# Side-chain changes in a minibinder designed against ClpS

## The target and its site

ClpS is a bacterial adaptor protein that delivers substrates to the ATP-dependent Clp protease. It was the target for a 65-residue helical minibinder.

Target sequence: MARGRMDGMTERPEGQTGPRKSGPRVDRPWKVILYNDDVHKFEDVVRQVRKATGFSLLRAMEITYVAHNVGEAVVYEGAFIDCVQVADELRKAGLSARIFG

Starting binder sequence: MSREQLEKAKKLFRELYKKKEKATSESQRLAVLRKFVKEAEENGFSDEMIIFLFEEIIKVIKKKR

Predicted complex (target, then binder):
Amino acid sequence: MARGRMDGMTERPEGQTGPRKSGPRVDRPWKVILYNDDVHKFEDVVRQVRKATGFSLLRAMEITYVAHNVGEAVVYEGAFIDCVQVADELRKAGLSARIFG
Amino acid sequence: MSREQLEKAKKLFRELYKKKEKATSESQRLAVLRKFVKEAEENGFSDEMIIFLFEEIIKVIKKKR
Repeated sequence: MARGRMDGMTERPEGQTGPRKSGPRVDRPWKVILYNDDVHKFEDVVRQVRKATGFSLLRAMEITYVAHNVGEAVVYEGAFIDCVQVADELRKAGLSARIFG
Repeated sequence: MSREQLEKAKKLFRELYKKKEKATSESQRLAVLRKFVKEAEENGFSDEMIIFLFEEIIKVIKKKR
């Protein structure tokens, strides 16, 4: 009984609760970039970004505003297959989108 | 949403945009957008109405003459 305690180093294993980082992040997610065009109305682009991503109104409006003012914006970051789906939806709407990774 | 609420939102956004010219900060443009959306949502505006109002405000701002 007592021998095991002295031997086992009763220090806690790492089993803590709450927010935790499970190790280093080494990979880079893929990105979908939306480019500005002067053909589509702001409202239409916001609608298409929301449809493609499922993002909130505010986030989609921010993305659209950045694309309009800067010339391009990151619409989505994540797994390649999800980026393909997002870019495909945007392109079907006639918007200019590219995947980078 | 009433017509008076709509004009109040337009007035607020235009006033903040005018101040942007004096402050000359790109982050301030995004702050104006965030504030507008936040206030419109708090006043019960629908998503479609918020987008429509913002587009109308942008048209006024882009119209240079």

The site on ClpS was almost entirely helical. One stretch supplied F42, E43, V46, R47 and R50, preceded by K41 in a loop, and another supplied L57, L58, M61, E62, Y65, V66, H68, N69 and V70. The starting binder lay against this surface with its second and third helices.

All structures and outcomes described here were predicted by computation, and none was measured in an assay. A script chose the changes, and each mutant was built from the running best and compared with it.

## R34K + E55W

This first mutant scored about level with the starting design, which was retained. Binder R34 had rested on target L58 and formed a salt bridge with target E62, whereas lysine kept only the L58 contact. Binder E55 had lain against target F42, close to the like charge of target E43. Tryptophan removed that pairing, stayed on F42 and reached target H68, but binder I58 lost its contact with F42. Gains and losses may have cancelled, or neither change may have mattered much.

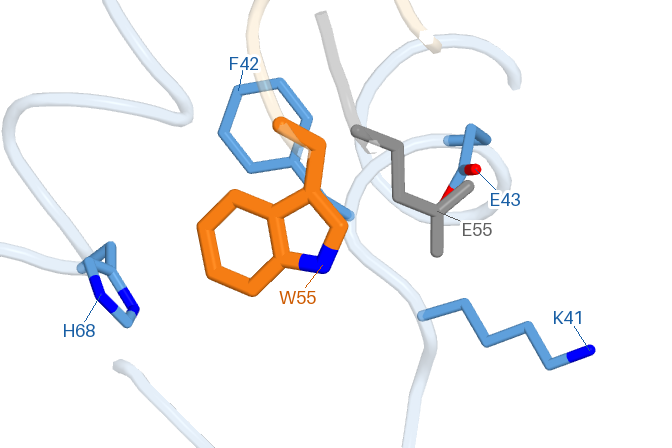
E55W is shown with target K41, F42, E43 and H68, with the old side chain in gray, the new one in orange and target residues in blue, as in all the close-ups. Only one of the repeated predictions is pictured each time, with dashes for its possible hydrogen bonds; the discussion ignores those that don't recur across predictions.

## E26L + F52K

With these changes the design scored far above the start and became the running best. Neither original residue had made a steady contact with ClpS. In the binder's second helix, L26 now grazed target Y65, N69 and V70, and in the third, K52 lay against target E43. Leucine plausibly suited that partly nonpolar patch better than glutamate, while lysine offered a positive charge near an acidic residue, although no salt bridge appeared. The pair alone could not show how the credit divided.

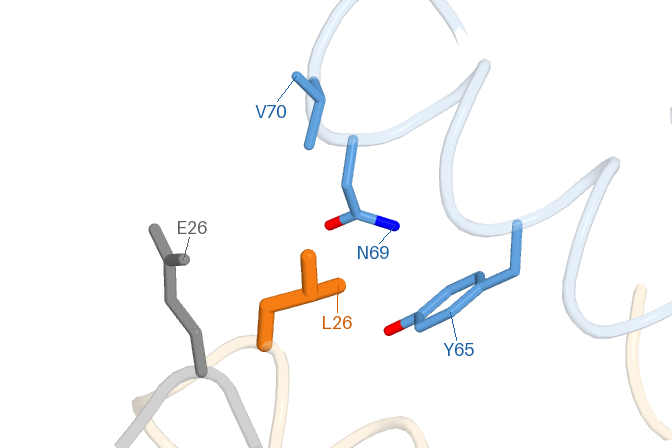
E26L is shown with target Y65, N69 and V70.

## R29I

R29I scored below the running best and was dropped. Binder R29, in the second helix, had lain along target Y65 and hydrogen-bonded to target N69. Isoleucine still touched the ring but could not form the bond. Binder K20 also lost its packing and hydrogen bond with Y65, and binder I58 came away from target F42. The reach and polar tip of arginine probably helped to seat this end of the interface.

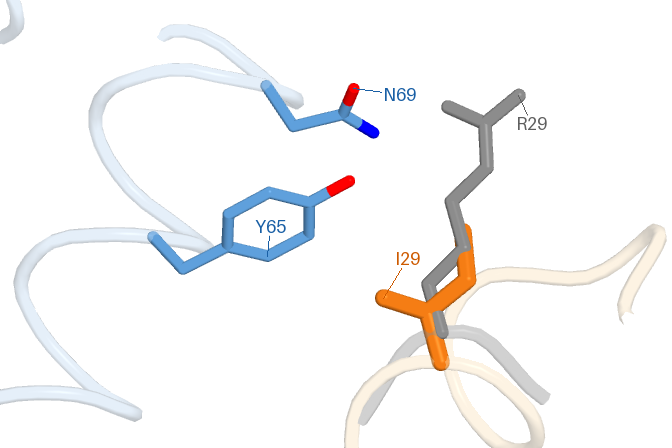
R29I is shown with target Y65 and N69.

## D47L + F54L

The mutant carrying both leucines scored far below the running best, and no reliable complex could be modelled. In the third helix, binder D47 had formed a salt bridge with target R50 and touched target L57, while binder F54 had packed among target F42, M61 and Y65. The mutant thus gave up both a charge pair and a central aromatic ring. Either loss could have been responsible.

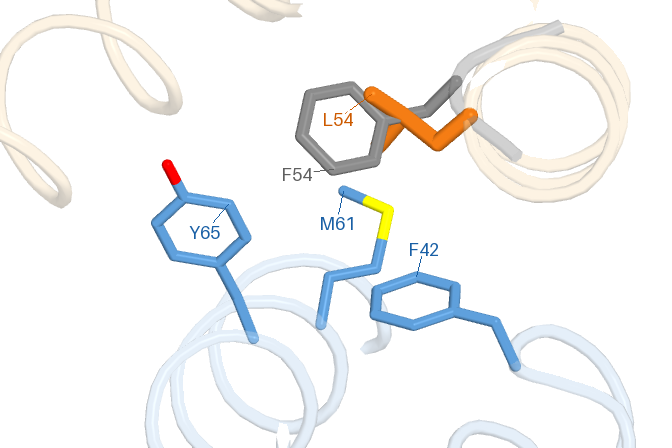
F54L is shown with target F42, M61 and Y65.

## L30V + I50F

This pair scored far below the running best, leaving the binder's position on ClpS uncertain. Binder L30 had reached from the second helix to target E62 and V66, and binder I50 from the third to target L57 and M61. Valine is shorter than leucine and less favorable in a helix, and phenylalanine needs more room than isoleucine. A gap at one position or crowding at the other was plausible.

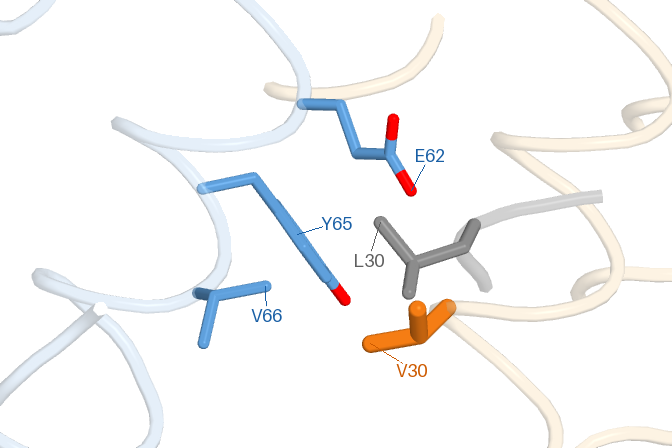
L30V is shown with target E62, Y65 and V66.

## I50Y

On its own, I50Y scored far below the running best and gave no dependable model of the complex. Both aromatic replacements at binder position 50 had now appeared in much poorer designs, suggesting that the space beside target L57 and M61 suited a compact aliphatic side chain. Crowding there could have explained the previous mutant too, so the effect of L30V remained unknown.

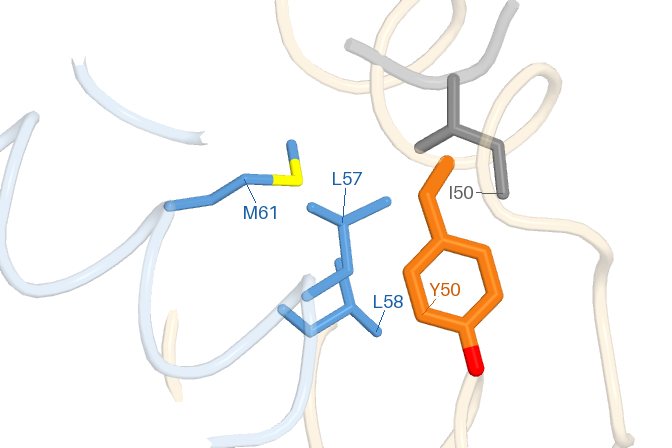
I50Y is shown with target L57, L58 and M61.

## L33F + R34L

Changing these neighbors in the second helix gave a design that scored far below the running best and could not be placed confidently on the target. Binder L33 had fitted against target M61 and E62, and binder R34 had lain across target L58 and E62, pairing with the latter's charge. Leucine could not form that salt bridge, but the bridge had also been absent from the lysine mutant without a net penalty. Added bulk at position 33 was therefore a reasonable suspect, though not an isolated one.

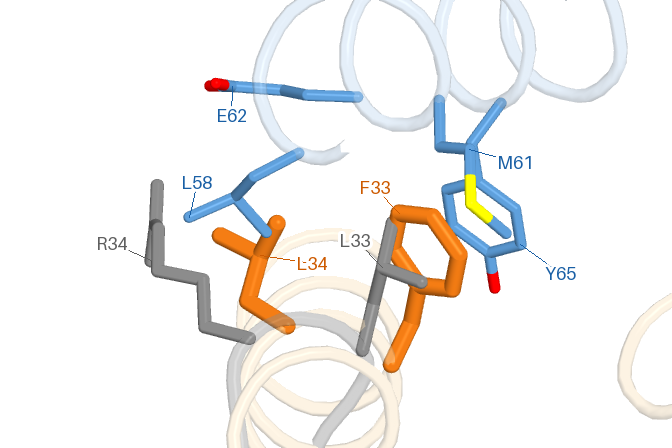
L33F + R34L is shown with target L58, M61, E62 and Y65.

## L26F + F54H

L26F + F54H scored below the running best and was set aside. Binder F26 packed against target Y65, V66, N69 and V70, more fully than leucine had. Binder H54 kept target F42 and M61 but lost Y65. Elsewhere, binder L33 gained contact with Y65 and binder D47 with target R50, while binder K20 lost its hold on Y65 and binder L30 left V66.

The smaller, more polar histidine may have filled the central hydrophobic patch poorly, consistent with the earlier mutant containing F54L. The larger ring at position 26 could also have displaced its neighbors.

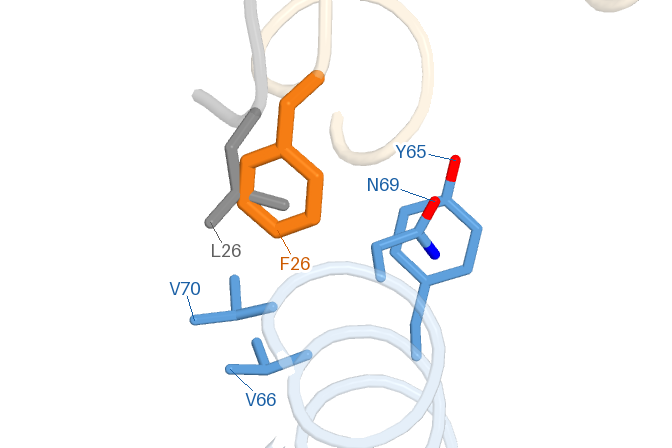
L26F is shown with target Y65, V66, N69 and V70.

## V37F

V37F scored roughly the same as the running best and was not adopted. In the binder's second helix, valine had touched target L58 and M61, and phenylalanine added target L57. Binder L26 settled onto target V70 and binder L33 onto target Y65. However, binder I51 lost target V46 and M61, and binder E55 lost a hydrogen bond to the backbone of target F42. The ring seemed to be accommodated by trading contacts on the third helix for others on the second.

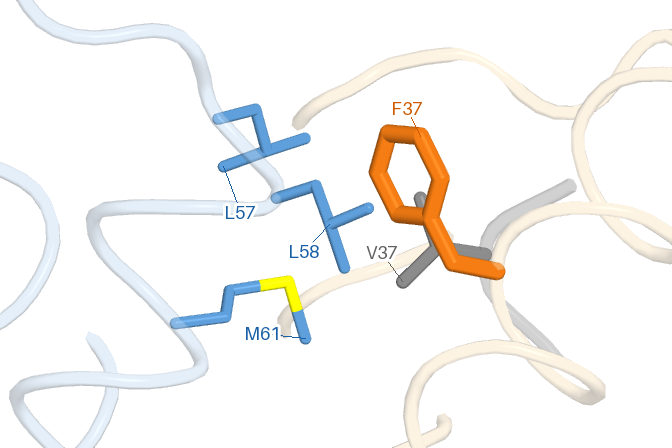
V37F is shown with target L57, L58 and M61.

## L26A

The alanine mutant scored far below the running best. Binder L26 had only brushed target Y65, N69 and V70, and alanine made no steady contact at all. This single change showed that the leucine mattered, and suggested that it had contributed to the gain from E26L + F52K. Nonpolar bulk may have been needed to cover this patch, although such light contacts hardly explained the size of the drop.

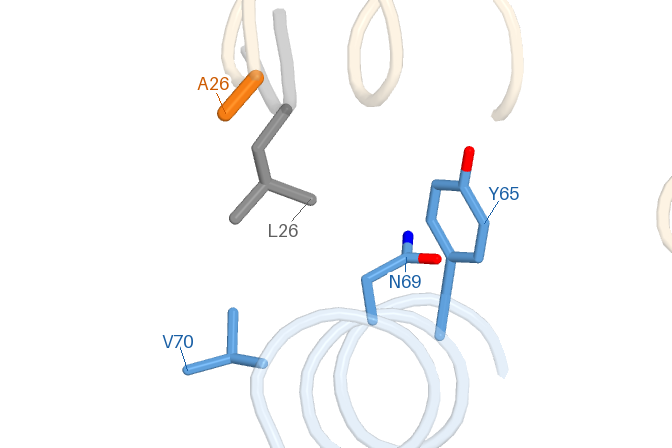
L26A is shown with target Y65, N69 and V70.

## D47S + E55K

Together these changes scored below the running best. Serine at binder position 47 kept the contact with target L57 but lost the salt bridge to target R50. Binder K55 formed a salt bridge with target E43, giving up the glutamate's packing on target F42 and its hydrogen bond to that residue's backbone. Binder K52 also left E43, and binder K20 stopped packing on target Y65. The new charge pair apparently did not repay these losses. Both mutants lacking D47 had fared poorly, but each carried a second change.

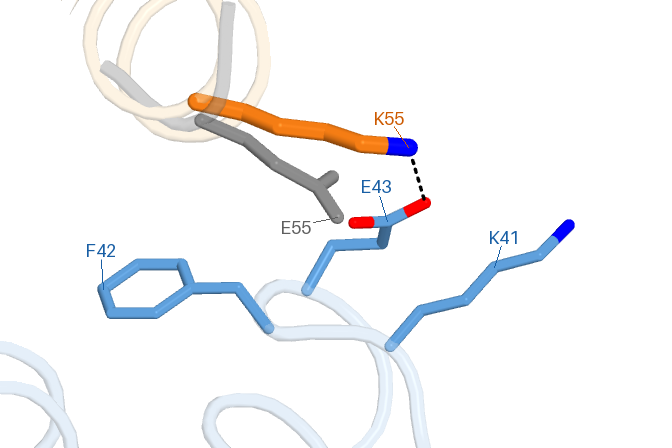
E55K is shown with target K41, F42 and E43.

## K20M

K20M scored far above the running best and replaced it, with L26 and K52 carried forward. From the first helix, binder K20 had both packed against target Y65 and hydrogen-bonded to it. Methionine kept the packing without the bond. Its flexible, uncharged side chain probably covered the aromatic ring without the cost of partly burying a charge. Here a lost hydrogen bond accompanied a large predicted gain.

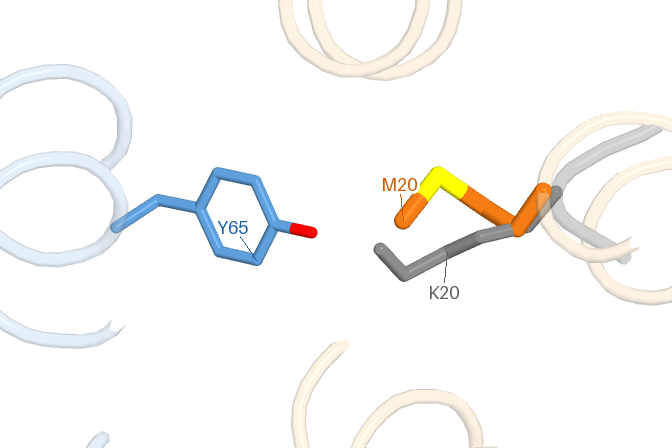
K20M is shown with target Y65.

## I51V

Shortening this third-helix residue left the design about level with the running best, and isoleucine was kept. Binder I51 had touched target F42, E43, V46, L57 and M61, and valine retained all but L57. The missing methyl group seemed dispensable while a branched hydrophobic side chain still filled most of the space.

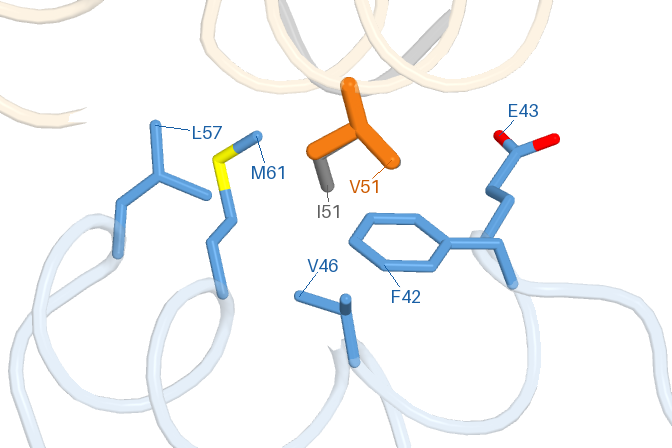
I51V is shown with target F42, E43, V46, L57 and M61.

## E41Q

E41Q scored on a par with the running best and was not kept. Glutamate and glutamine at this position in the binder's second helix both made only glancing contact with target L57. The charge appeared to matter little at this margin of the interface.

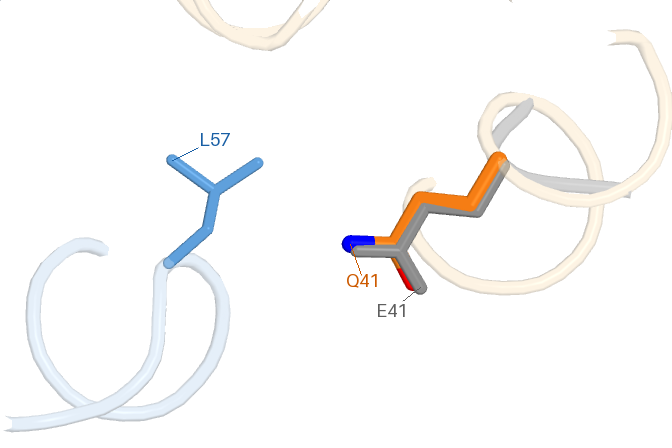
E41Q is shown with target L57.

## L33F + I58V

This combination scored far below the running best. Binder F33 contacted target Y65 in place of M61 and E62, where leucine had sat. In the third helix, binder I58 had spanned target F42, Y65 and H68, but valine reached only Y65. Both mutants containing L33F had now dropped sharply, suggesting that the ring did not fit the leucine's place. L33F was never tested alone, however, and the shorter valine may have shared the blame.

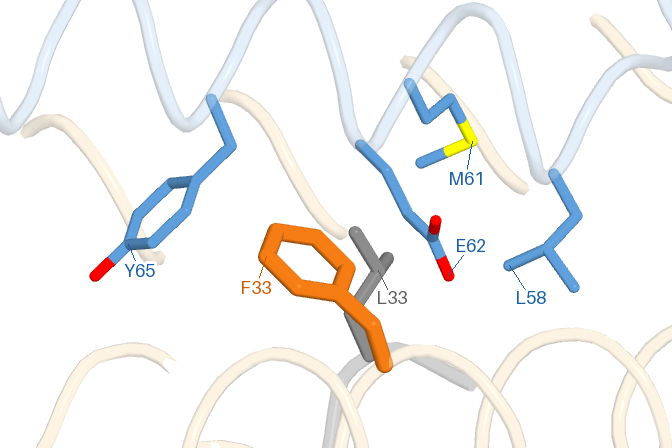
L33F is shown with target L58, M61, E62 and Y65.

## K38E + E48D

The pair scored much like the running best, which stayed in place. Binder position 38 made no steady target contact with either charge. Binder E48 had scarcely touched target R47, whereas aspartate formed a salt bridge with it. Meanwhile, the bridge between binder R34 and target E62 disappeared. One charge pair may simply have offset the other.

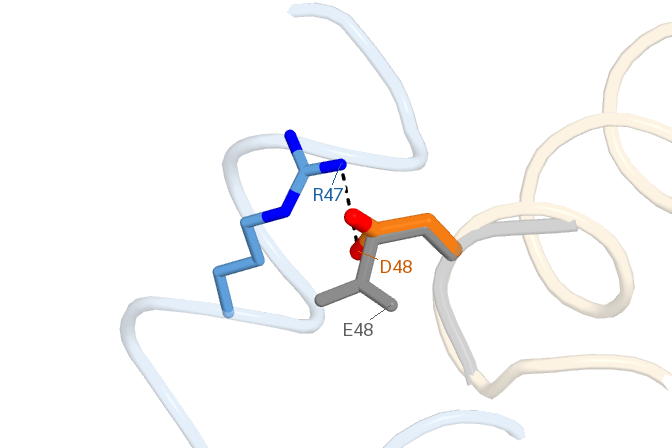
E48D is shown with target R47.

## V60I

V60I scored essentially level with the running best and was not retained. Neither side chain at this position in the binder's third helix made steady contact with ClpS, so the extra methyl group presumably had little to offer the interface.

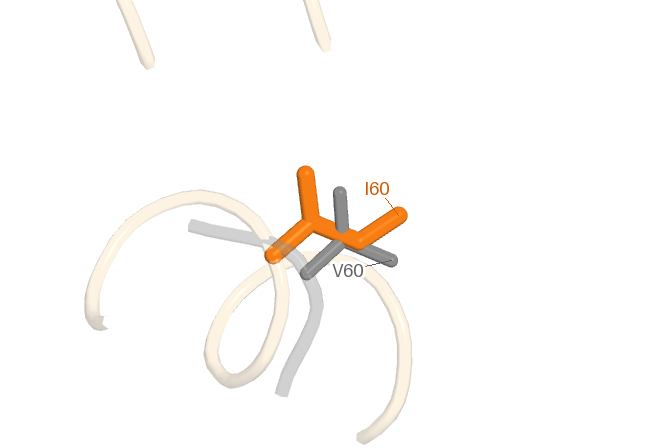
V60I is shown with no target residue close enough to be drawn.

## S27E

With S27E the design again scored about even with the running best, and serine was kept. Although binder position 27 adjoined L26, neither serine nor glutamate there engaged the target steadily, which probably explained why the added charge was tolerated.

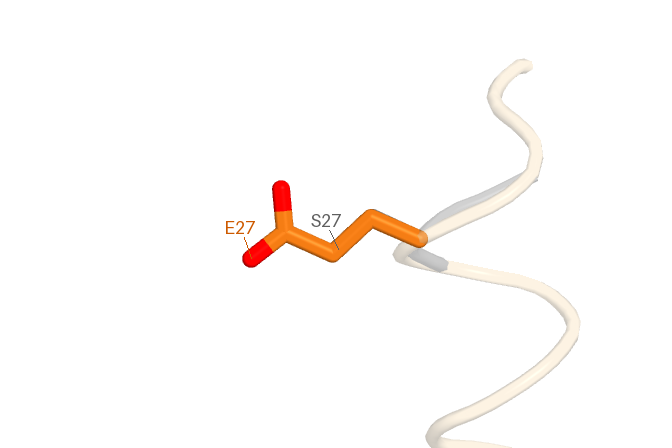
S27E is shown with no target residue close enough to be drawn.

## The final design

The best design overall carried K20M + E26L + F52K. It scored far above the start, and its interface was predicted with confidence. In this model, binder L26 packed against target Y65 and V66.

Final binder sequence: MSREQLEKAKKLFRELYKKMEKATSLSQRLAVLRKFVKEAEENGFSDEMIIKLFEEIIKVIKKKR

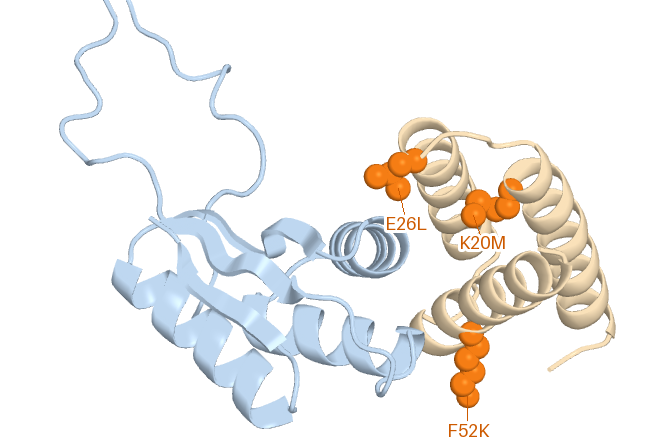
The whole final complex is shown with the target in pale blue, the binder in pale orange and the side chains that differ from the start as orange spheres.

## What ClpS wants from a binder

The predictions favored nonpolar cover around target Y65, with methionine at binder position 20 and leucine at 26. Arginine was preferred to isoleucine at binder position 29, beside the same ring. Across target F42, L57, M61 and Y65, they favored a closely fitted hydrophobic core, with isoleucine at binder position 50 and, on the evidence of paired changes, leucine at 33, phenylalanine at 54 and isoleucine at 58. Binder L30, against target E62 and V66, was never tested alone. Binder positions 37 and 51 tolerated some variation in hydrophobic size.

Around this core, the predictions supported keeping binder D47 opposite target R50 and binder K52 near target E43, although neither effect was isolated. New salt bridges elsewhere came with no net gain, and the changes tried at binder positions 27, 38, 41 and 60 made little apparent difference. The changes to avoid were an aromatic ring at binder position 50, and probably at 33, trimming position 26 to alanine and, less certainly, replacing F54 with a smaller or more polar side chain.